# A minibinder interface on an archaeal TIGR04076 family protein

The target is a TIGR04076 family protein from Archaea.

Target sequence: MYKLILEVTQVPKKCAAGYKIGDKIVIEDPKIMLNESTNVCLYALSSLMPYLTPLSRELMKDDWMSNVTELSCQDPSDAVRFRVTRVKSTP

Starting binder sequence: GIFSSLEDQYAAFEGLQALSQYARDHGLSEEDIEKFLRSWFRNVGRPELAEEVLRIFGAKELKEKLEKLKEKKSNYEAARELFEELLRRQ

Predicted complex (target, then binder):
Amino acid sequence: MYKLILEVTQVPKKCAAGYKIGDKIVIEDPKIMLNESTNVCLYALSSLMPYLTPLSRELMKDDWMSNVTELSCQDPSDAVRFRVTRVKSTP
Amino acid sequence: GIFSSLEDQYAAFEGLQALSQYARDHGLSEEDIEKFLRSWFRNVGRPELAEEVLRIFGAKELKEKLEKLKEKKSNYEAARELFEELLRRQ
Repeated sequence: MYKLILEVTQVPKKCAAGYKIGDKIVIEDPKIMLNESTNVCLYALSSLMPYLTPLSRELMKDDWMSNVTELSCQDPSDAVRFRVTRVKSTP
Repeated sequence: GIFSSLEDQYAAFEGLQALSQYARDHGLSEEDIEKFLRSWFRNVGRPELAEEVLRIFGAKELKEKLEKLKEKKSNYEAARELFEELLRRQ
């Protein structure tokens, strides 16, 4: 399993959740790691949810999901954007 | 059809939602759509659902629908519309 680090790389002009560049949301499926994460915007979470399980898995060689390195909330024109980093969990 | 159980319907909807969101953000070729769907469904433990989605729509039609829907619909609405059509055609 892989830990997911979602780092904010873009914020909209007015962000209701108050995100700043560099803020992180850390996922160890099925948990959001609260002690390693900022506040989680409900609308950002809804856009991220479909990716959390597949990105947390051990991906096969050349798996398409390895190309998913940036995610955004539902309004891509002026959205919160996240860089996705996958970190292999220690045994 | 294969999408008769609630569990399979949830997986199909989530997969279409992920595809629609990613296609809006990055654009996807027909080949990329096929690879995305197969990868997504395999990694949630339901690889057979990717093949059924591709059998019903095909990557070309999916690409065309995704491009049209992004102009008029939110991602959630686009995914729901694709999902409803999937259920009608199964």

All structures, and all gains, losses or unchanged outcomes, are computed estimates rather than measurements.

## The binder's first two helices

The first step combined D25M, W40Y and E71G. In the binder, Asp25 had hydrogen-bonded to target Ser72, Trp40 had bonded to the target's Pro50 backbone and packed against Pro54 and Met65, and Glu71 had no steady contact. The result was a predicted gain, and all three edits were carried forward. Met25 lay against target Glu70 and Leu71, while Tyr40 kept the tryptophan's contacts and also packed on Pro50. Better nonpolar packing may explain the gain.

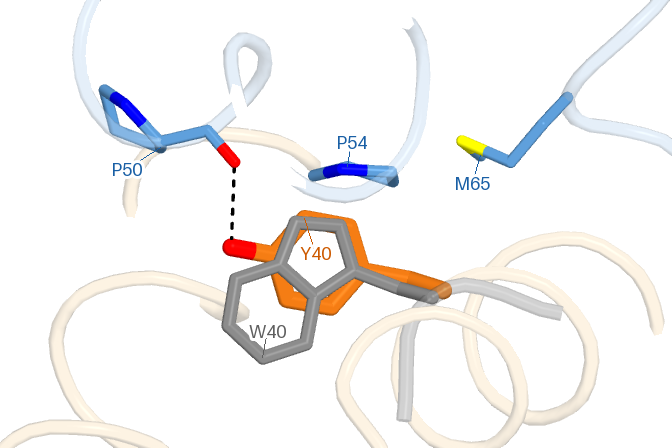
W40Y, with the old side chain gray, the new one orange, and target Pro50, Pro54 and Met65 blue. In every panel, a dashed line is a polar contact in that particular model; the discussion ignores those that don't recur across predictions.

Y22L, D32S and N75E followed. Binder Tyr22 had touched target Trp64 and Val68, Asp32 had touched Trp64, and Asn75 had bonded to Ser47, Cys73 and Gln74. This variant was predicted to bind worse than the running best. Leu22 no longer reached Val68 and Glu75 lacked the Cys73 bond, either of which could have mattered.

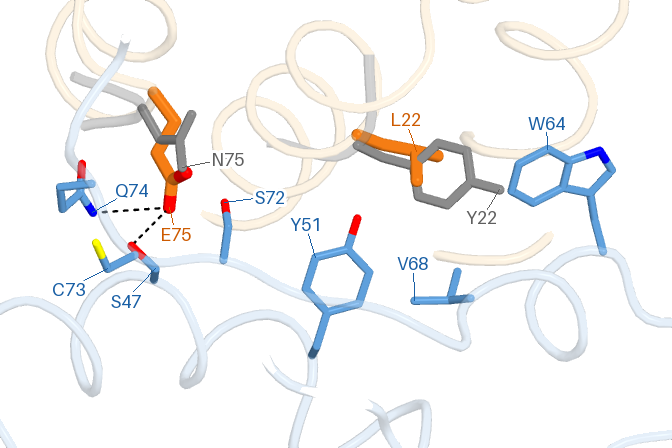
N75E and Y22L, with target residues including Ser47, Trp64, Val68 and Gln74.

Next, Y40V replaced the binder's ring beside target Pro50, and S74T altered a loop serine resting on target Gln74. The predicted loss was large, and no reliable complex emerged. Valine is probably too short to span the surface the tyrosine covered.

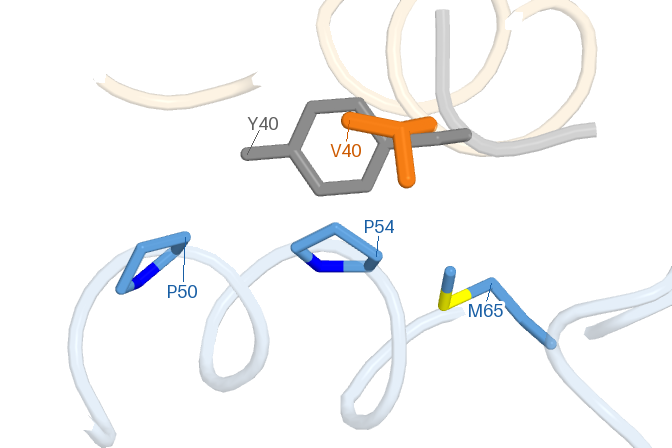
Y40V, with target Pro50, Pro54 and Met65.

A18T and K73R changed the binder's alanine against target Tyr51 and a lysine that grazed Pro76. Predicted binding fell sharply. Thr18 kept the backbone bond to Tyr51 and reached Pro50, but binder Gln17 lost its own Pro50 contact, suggesting crowding by the branched side chain.

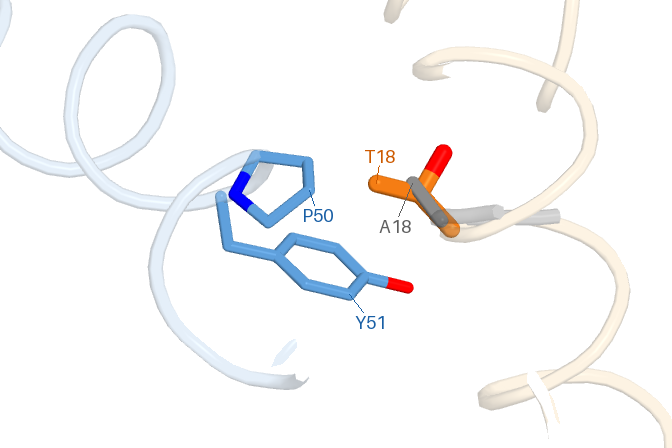
A18T, with target Pro50 and Tyr51.

## Around target Tyr51, Asp63 and Trp64

Binder Phe36 sat among target Tyr51, Trp64 and Met65, and Arg42 formed a salt bridge with Asp63. With F36Y and R42H, the design was predicted to bind far worse and could not be placed confidently. The added hydroxyl may have been buried without a partner, and the shorter, mostly neutral histidine would replace the salt bridge poorly.

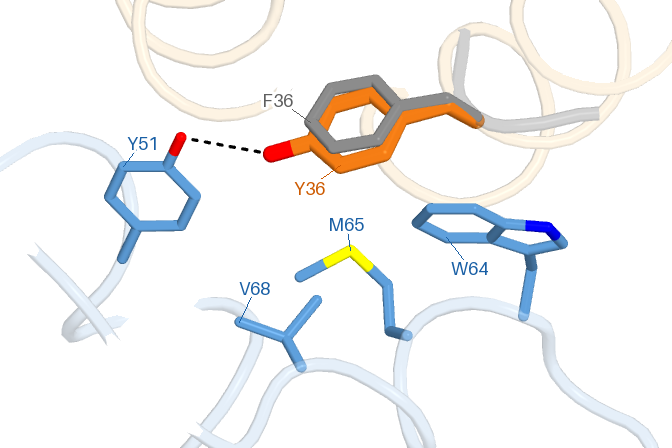
F36Y, with target Tyr51, Trp64, Met65 and Val68.

Y40F, G71S and K73Y altered the binder tyrosine bonded to target Pro50 and two loop residues that skimmed Pro76. A predicted loss followed. Phe40 retained the packing but not the hydrogen bond, so the hydroxyl probably contributed, although binder Arg24 also lost bonds to the target backbone.

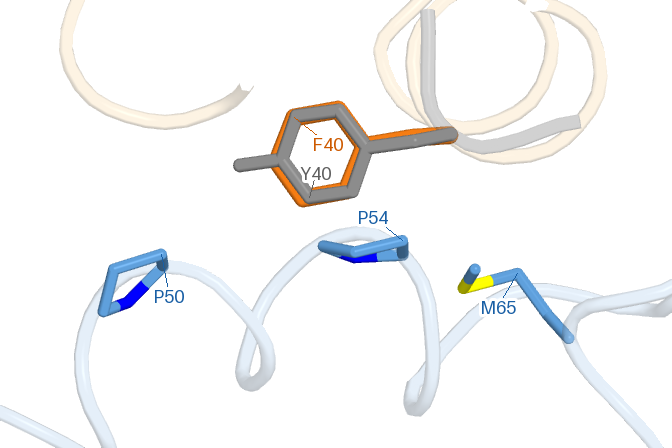
Y40F, with target Pro50, Pro54 and Met65.

The next step made Q17A, A18L and N43Y. Binder Gln17 had contacted target Pro50 and Gln74, Ala18 had met Tyr51, and Asn43 had touched Pro54 and bonded to Arg57 and Asp63. The predicted loss was large, leaving the arrangement uncertain. Bulk at 18 or 43 may have held the helices off the target.

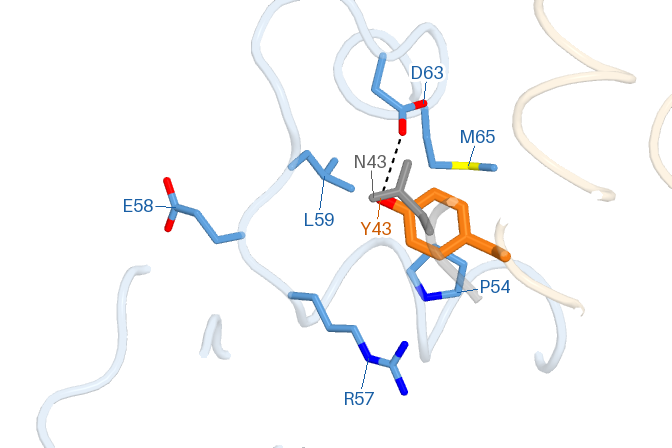
N43Y, with target residues including Pro54, Arg57 and Asp63.

Q21P removed a binder glutamine bonded to target Ser47 and Ser72, while D32S shortened the aspartate beside Trp64. The pair was predicted to bind far worse, with no dependable pose. D32S had appeared earlier in a milder loss, which points toward the proline, a residue that distorts helices and cannot donate hydrogen bonds.

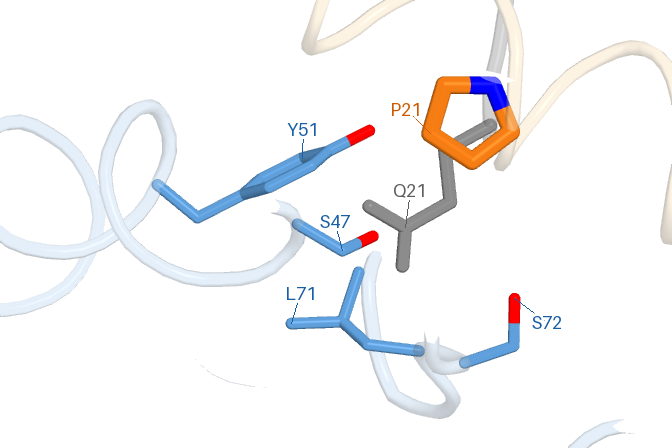
Q21P, with target Ser47, Tyr51, Leu71 and Ser72.

Y22N and V44P replaced the binder tyrosine on target Trp64 and Val68 and the valine on Pro54. Again the predicted loss was large and the complex unresolved. Asparagine offers little nonpolar surface, and proline may have disturbed the second helix.

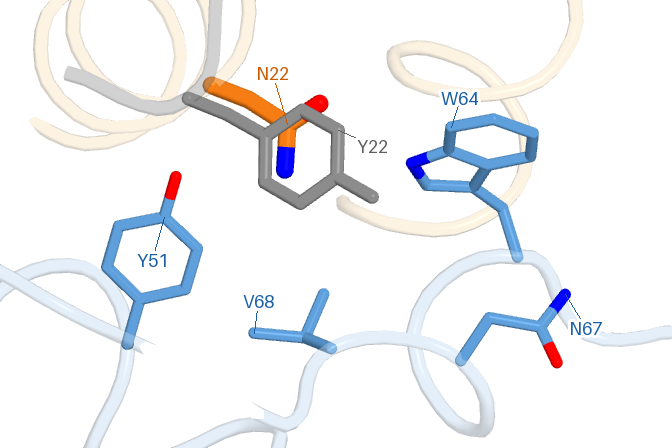
Y22N, with target Tyr51, Trp64, Asn67 and Val68.

## The Pro50 surface and the Gln74 loop

Q17E, A18R and K73R changed the binder residues facing target Pro50 and Gln74, Tyr51, and Pro76, respectively. The variant was predicted to bind much worse and had no trustworthy placement. Arginine was probably too large for the alanine's site, though the new negative charge at 17 could also have contributed.

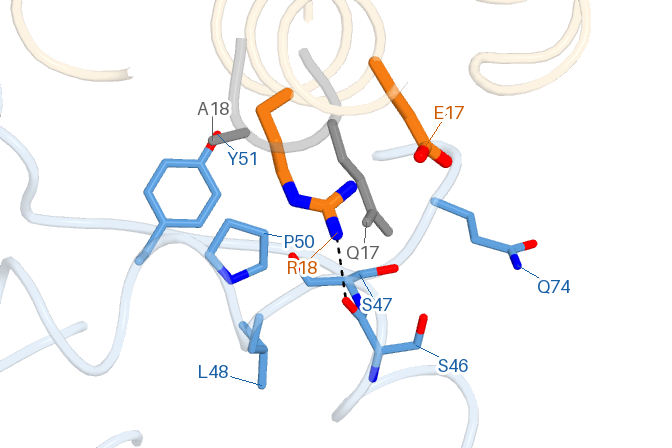
A18R and Q17E, with target residues including Pro50, Tyr51 and Gln74.

L19M altered a binder leucine that only brushed target Tyr51, and Y40N replaced the tyrosine on Pro50, Pro54 and Met65. A large predicted loss resulted, without a credible complex. Asparagine can donate a hydrogen bond but presumably lacked the ring's reach and packing.

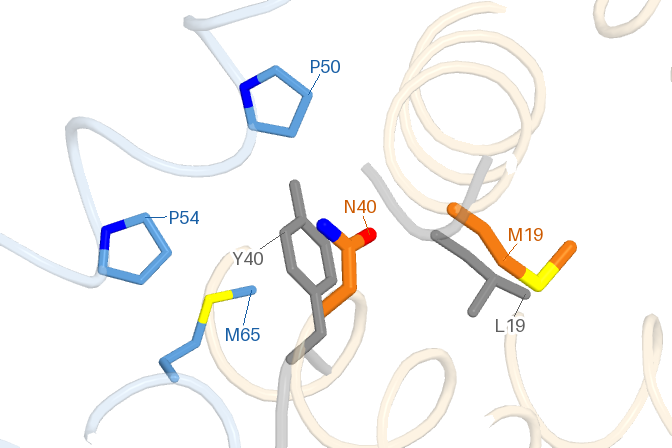
Y40N and L19M, with target Pro50, Pro54 and Met65.

E14L and R24F came next. Binder Glu14 had packed against target Pro50, while Arg24 had touched Pro76 and bonded to the backbone of Cys73, Gln74 and Asp75. The design was predicted to bind better and became the running best. Phe24 made no steady target contact, so the arginine's bonds appeared dispensable. Leu14 stayed on Pro50, plausibly suiting that nonpolar ring better than glutamate, and binder Gln21 gained packing on Tyr51.

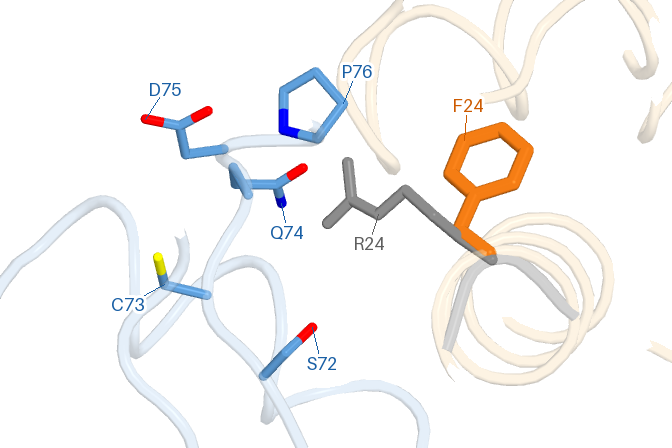
R24F, with the target's stretch from Ser72 to Pro76.

A18D, N43S and V44T edited the binder's alanine on target Tyr51, asparagine bonded to Arg57 and Asp63, and valine on Pro54. Predicted binding dropped steeply, and the pose became unreliable. Burying a charge at 18, shortening the donor at 43 or adding polarity at 44 could each have been responsible.

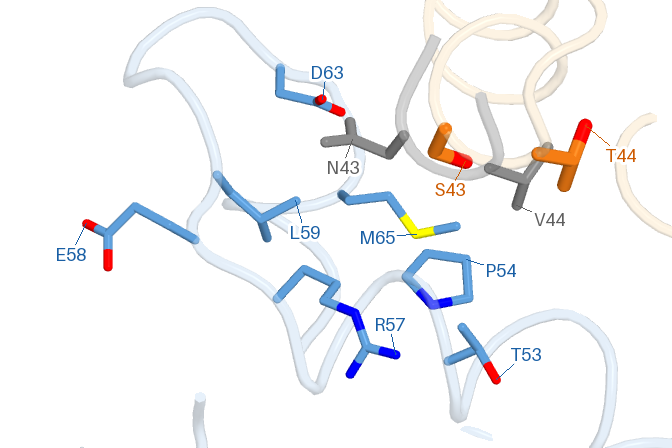
N43S and V44T, with target residues including Pro54, Arg57 and Asp63.

## The binder's body and its first helix

L49F, G58S and F83L changed binder residues with no steady target contact. They produced a predicted gain and were retained. The new residues also stayed clear of the target, although binder Val44 now reached Thr53. The contacts do not really explain this result, which may reflect changes within the binder's fold.

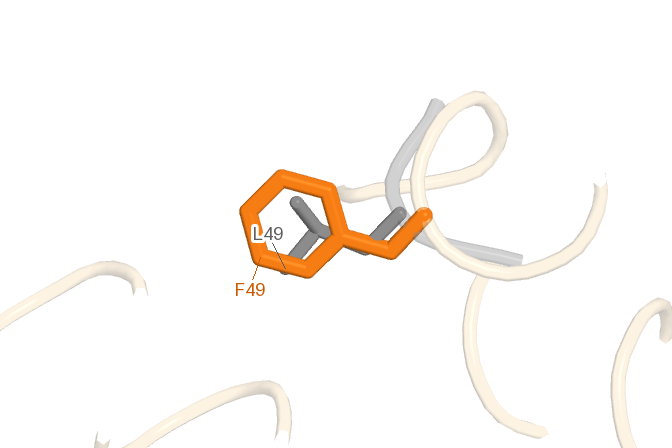
L49F, with no target residue close enough to be drawn.

Q21H, Y22V and K73I replaced the binder's glutamine between target Ser47 and Ser72, tyrosine on Trp64 and Val68, and lysine near Pro76. The predicted loss was large. His21 preserved the glutamine's bonds, but Val22 traded Val68 for Tyr51, and binder Met25, Asp32 and Val44 lost packing on target Arg81, Trp64 and Thr53. The binder may have settled less closely without the tyrosine.

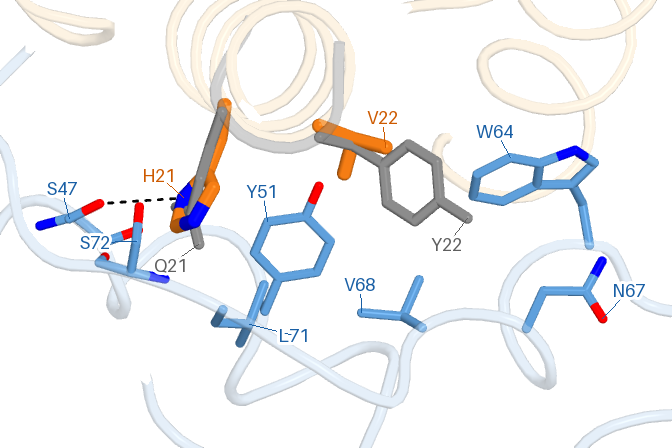
Q21H and Y22V, with target residues including Ser47, Tyr51, Trp64 and Ser72.

Q17H, Q21T and M25Q altered the first helix, where binder Gln17 now bonded to target Ser46, Gln21 to Ser47 and Ser72, and Met25 covered Glu70, Leu71, Ser72 and Arg81. This design was predicted to bind far worse. His17 and Thr21 lost those hydrogen bonds, and Gln25's new bonds to Glu70 and Ser72 apparently did not compensate.

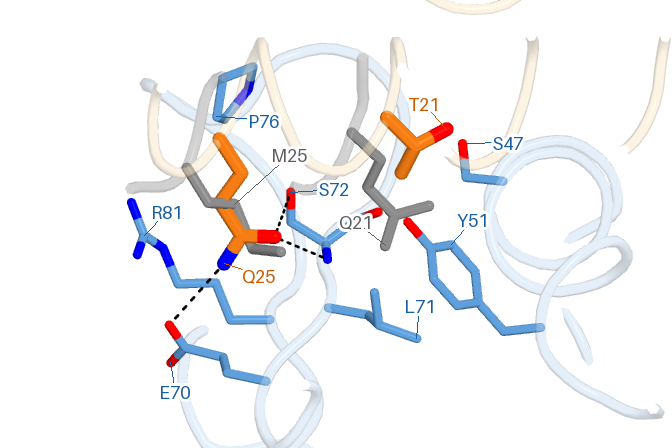
M25Q and Q21T, with target residues including Ser47, Glu70, Leu71 and Ser72.

A18V, L28V and R42L changed the binder's contacts with target Tyr51, Trp64 and Asp63, respectively. The outcome was a large predicted loss with no convincing binding mode. Leucine cannot form the salt bridge, and valine was probably too bulky at 18, though perhaps too short at 28.

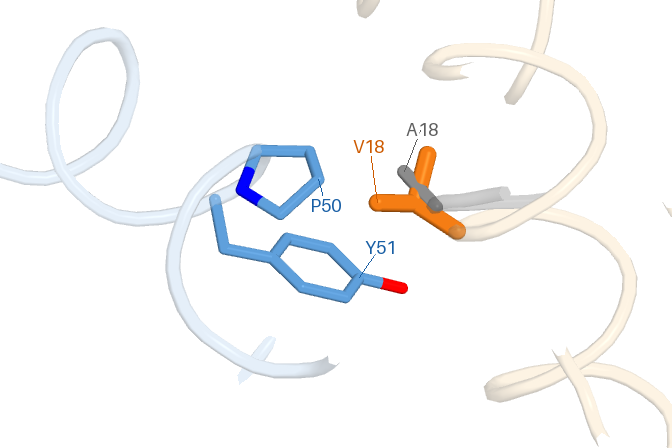
A18V, with target Pro50 and Tyr51.

## What the predictions favor

The best design carried E14L, R24F, D25M, W40Y, L49F, G58S, E71G and F83L. It had a confidently modelled interface and was predicted to bind far better than the start.

Final binder sequence: GIFSSLEDQYAAFLGLQALSQYAFMHGLSEEDIEKFLRSYFRNVGRPEFAEEVLRIFSAKELKEKLEKLKGKKSNYEAARELLEELLRRQ

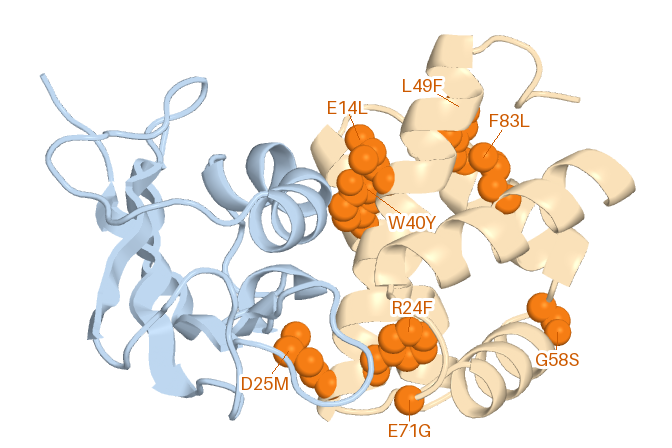
The final complex, with the target pale blue, the binder pale orange and side chains differing from the start as orange spheres.

Because edits always came in groups, preferences at single positions remain inferences. The predictions favor covering the target's Pro50, Tyr51, Pro54, Trp64 and Met65 with aromatic and aliphatic side chains. Binder position 40 appears to need a large ring that also donates a hydrogen bond, with Tyr22 and Phe36 on Trp64, Leu14 on Pro50, Val44 on Pro54 and Met25 over Leu71. Position 18 favors alanine, since every larger replacement accompanied a large predicted loss.

Around this core, the predictions favor binder Gln17, Gln21 and Asn75 bonding to the target's Ser46, Ser47, Ser72 and Gln74 region, and Ser39, Arg42 and Asn43 engaging target Asp63. They argue against prolines in the contacting helices, smaller residues in place of the aromatic rings, removal of the salt bridge, and added bulk or charge where the first helix meets Tyr51.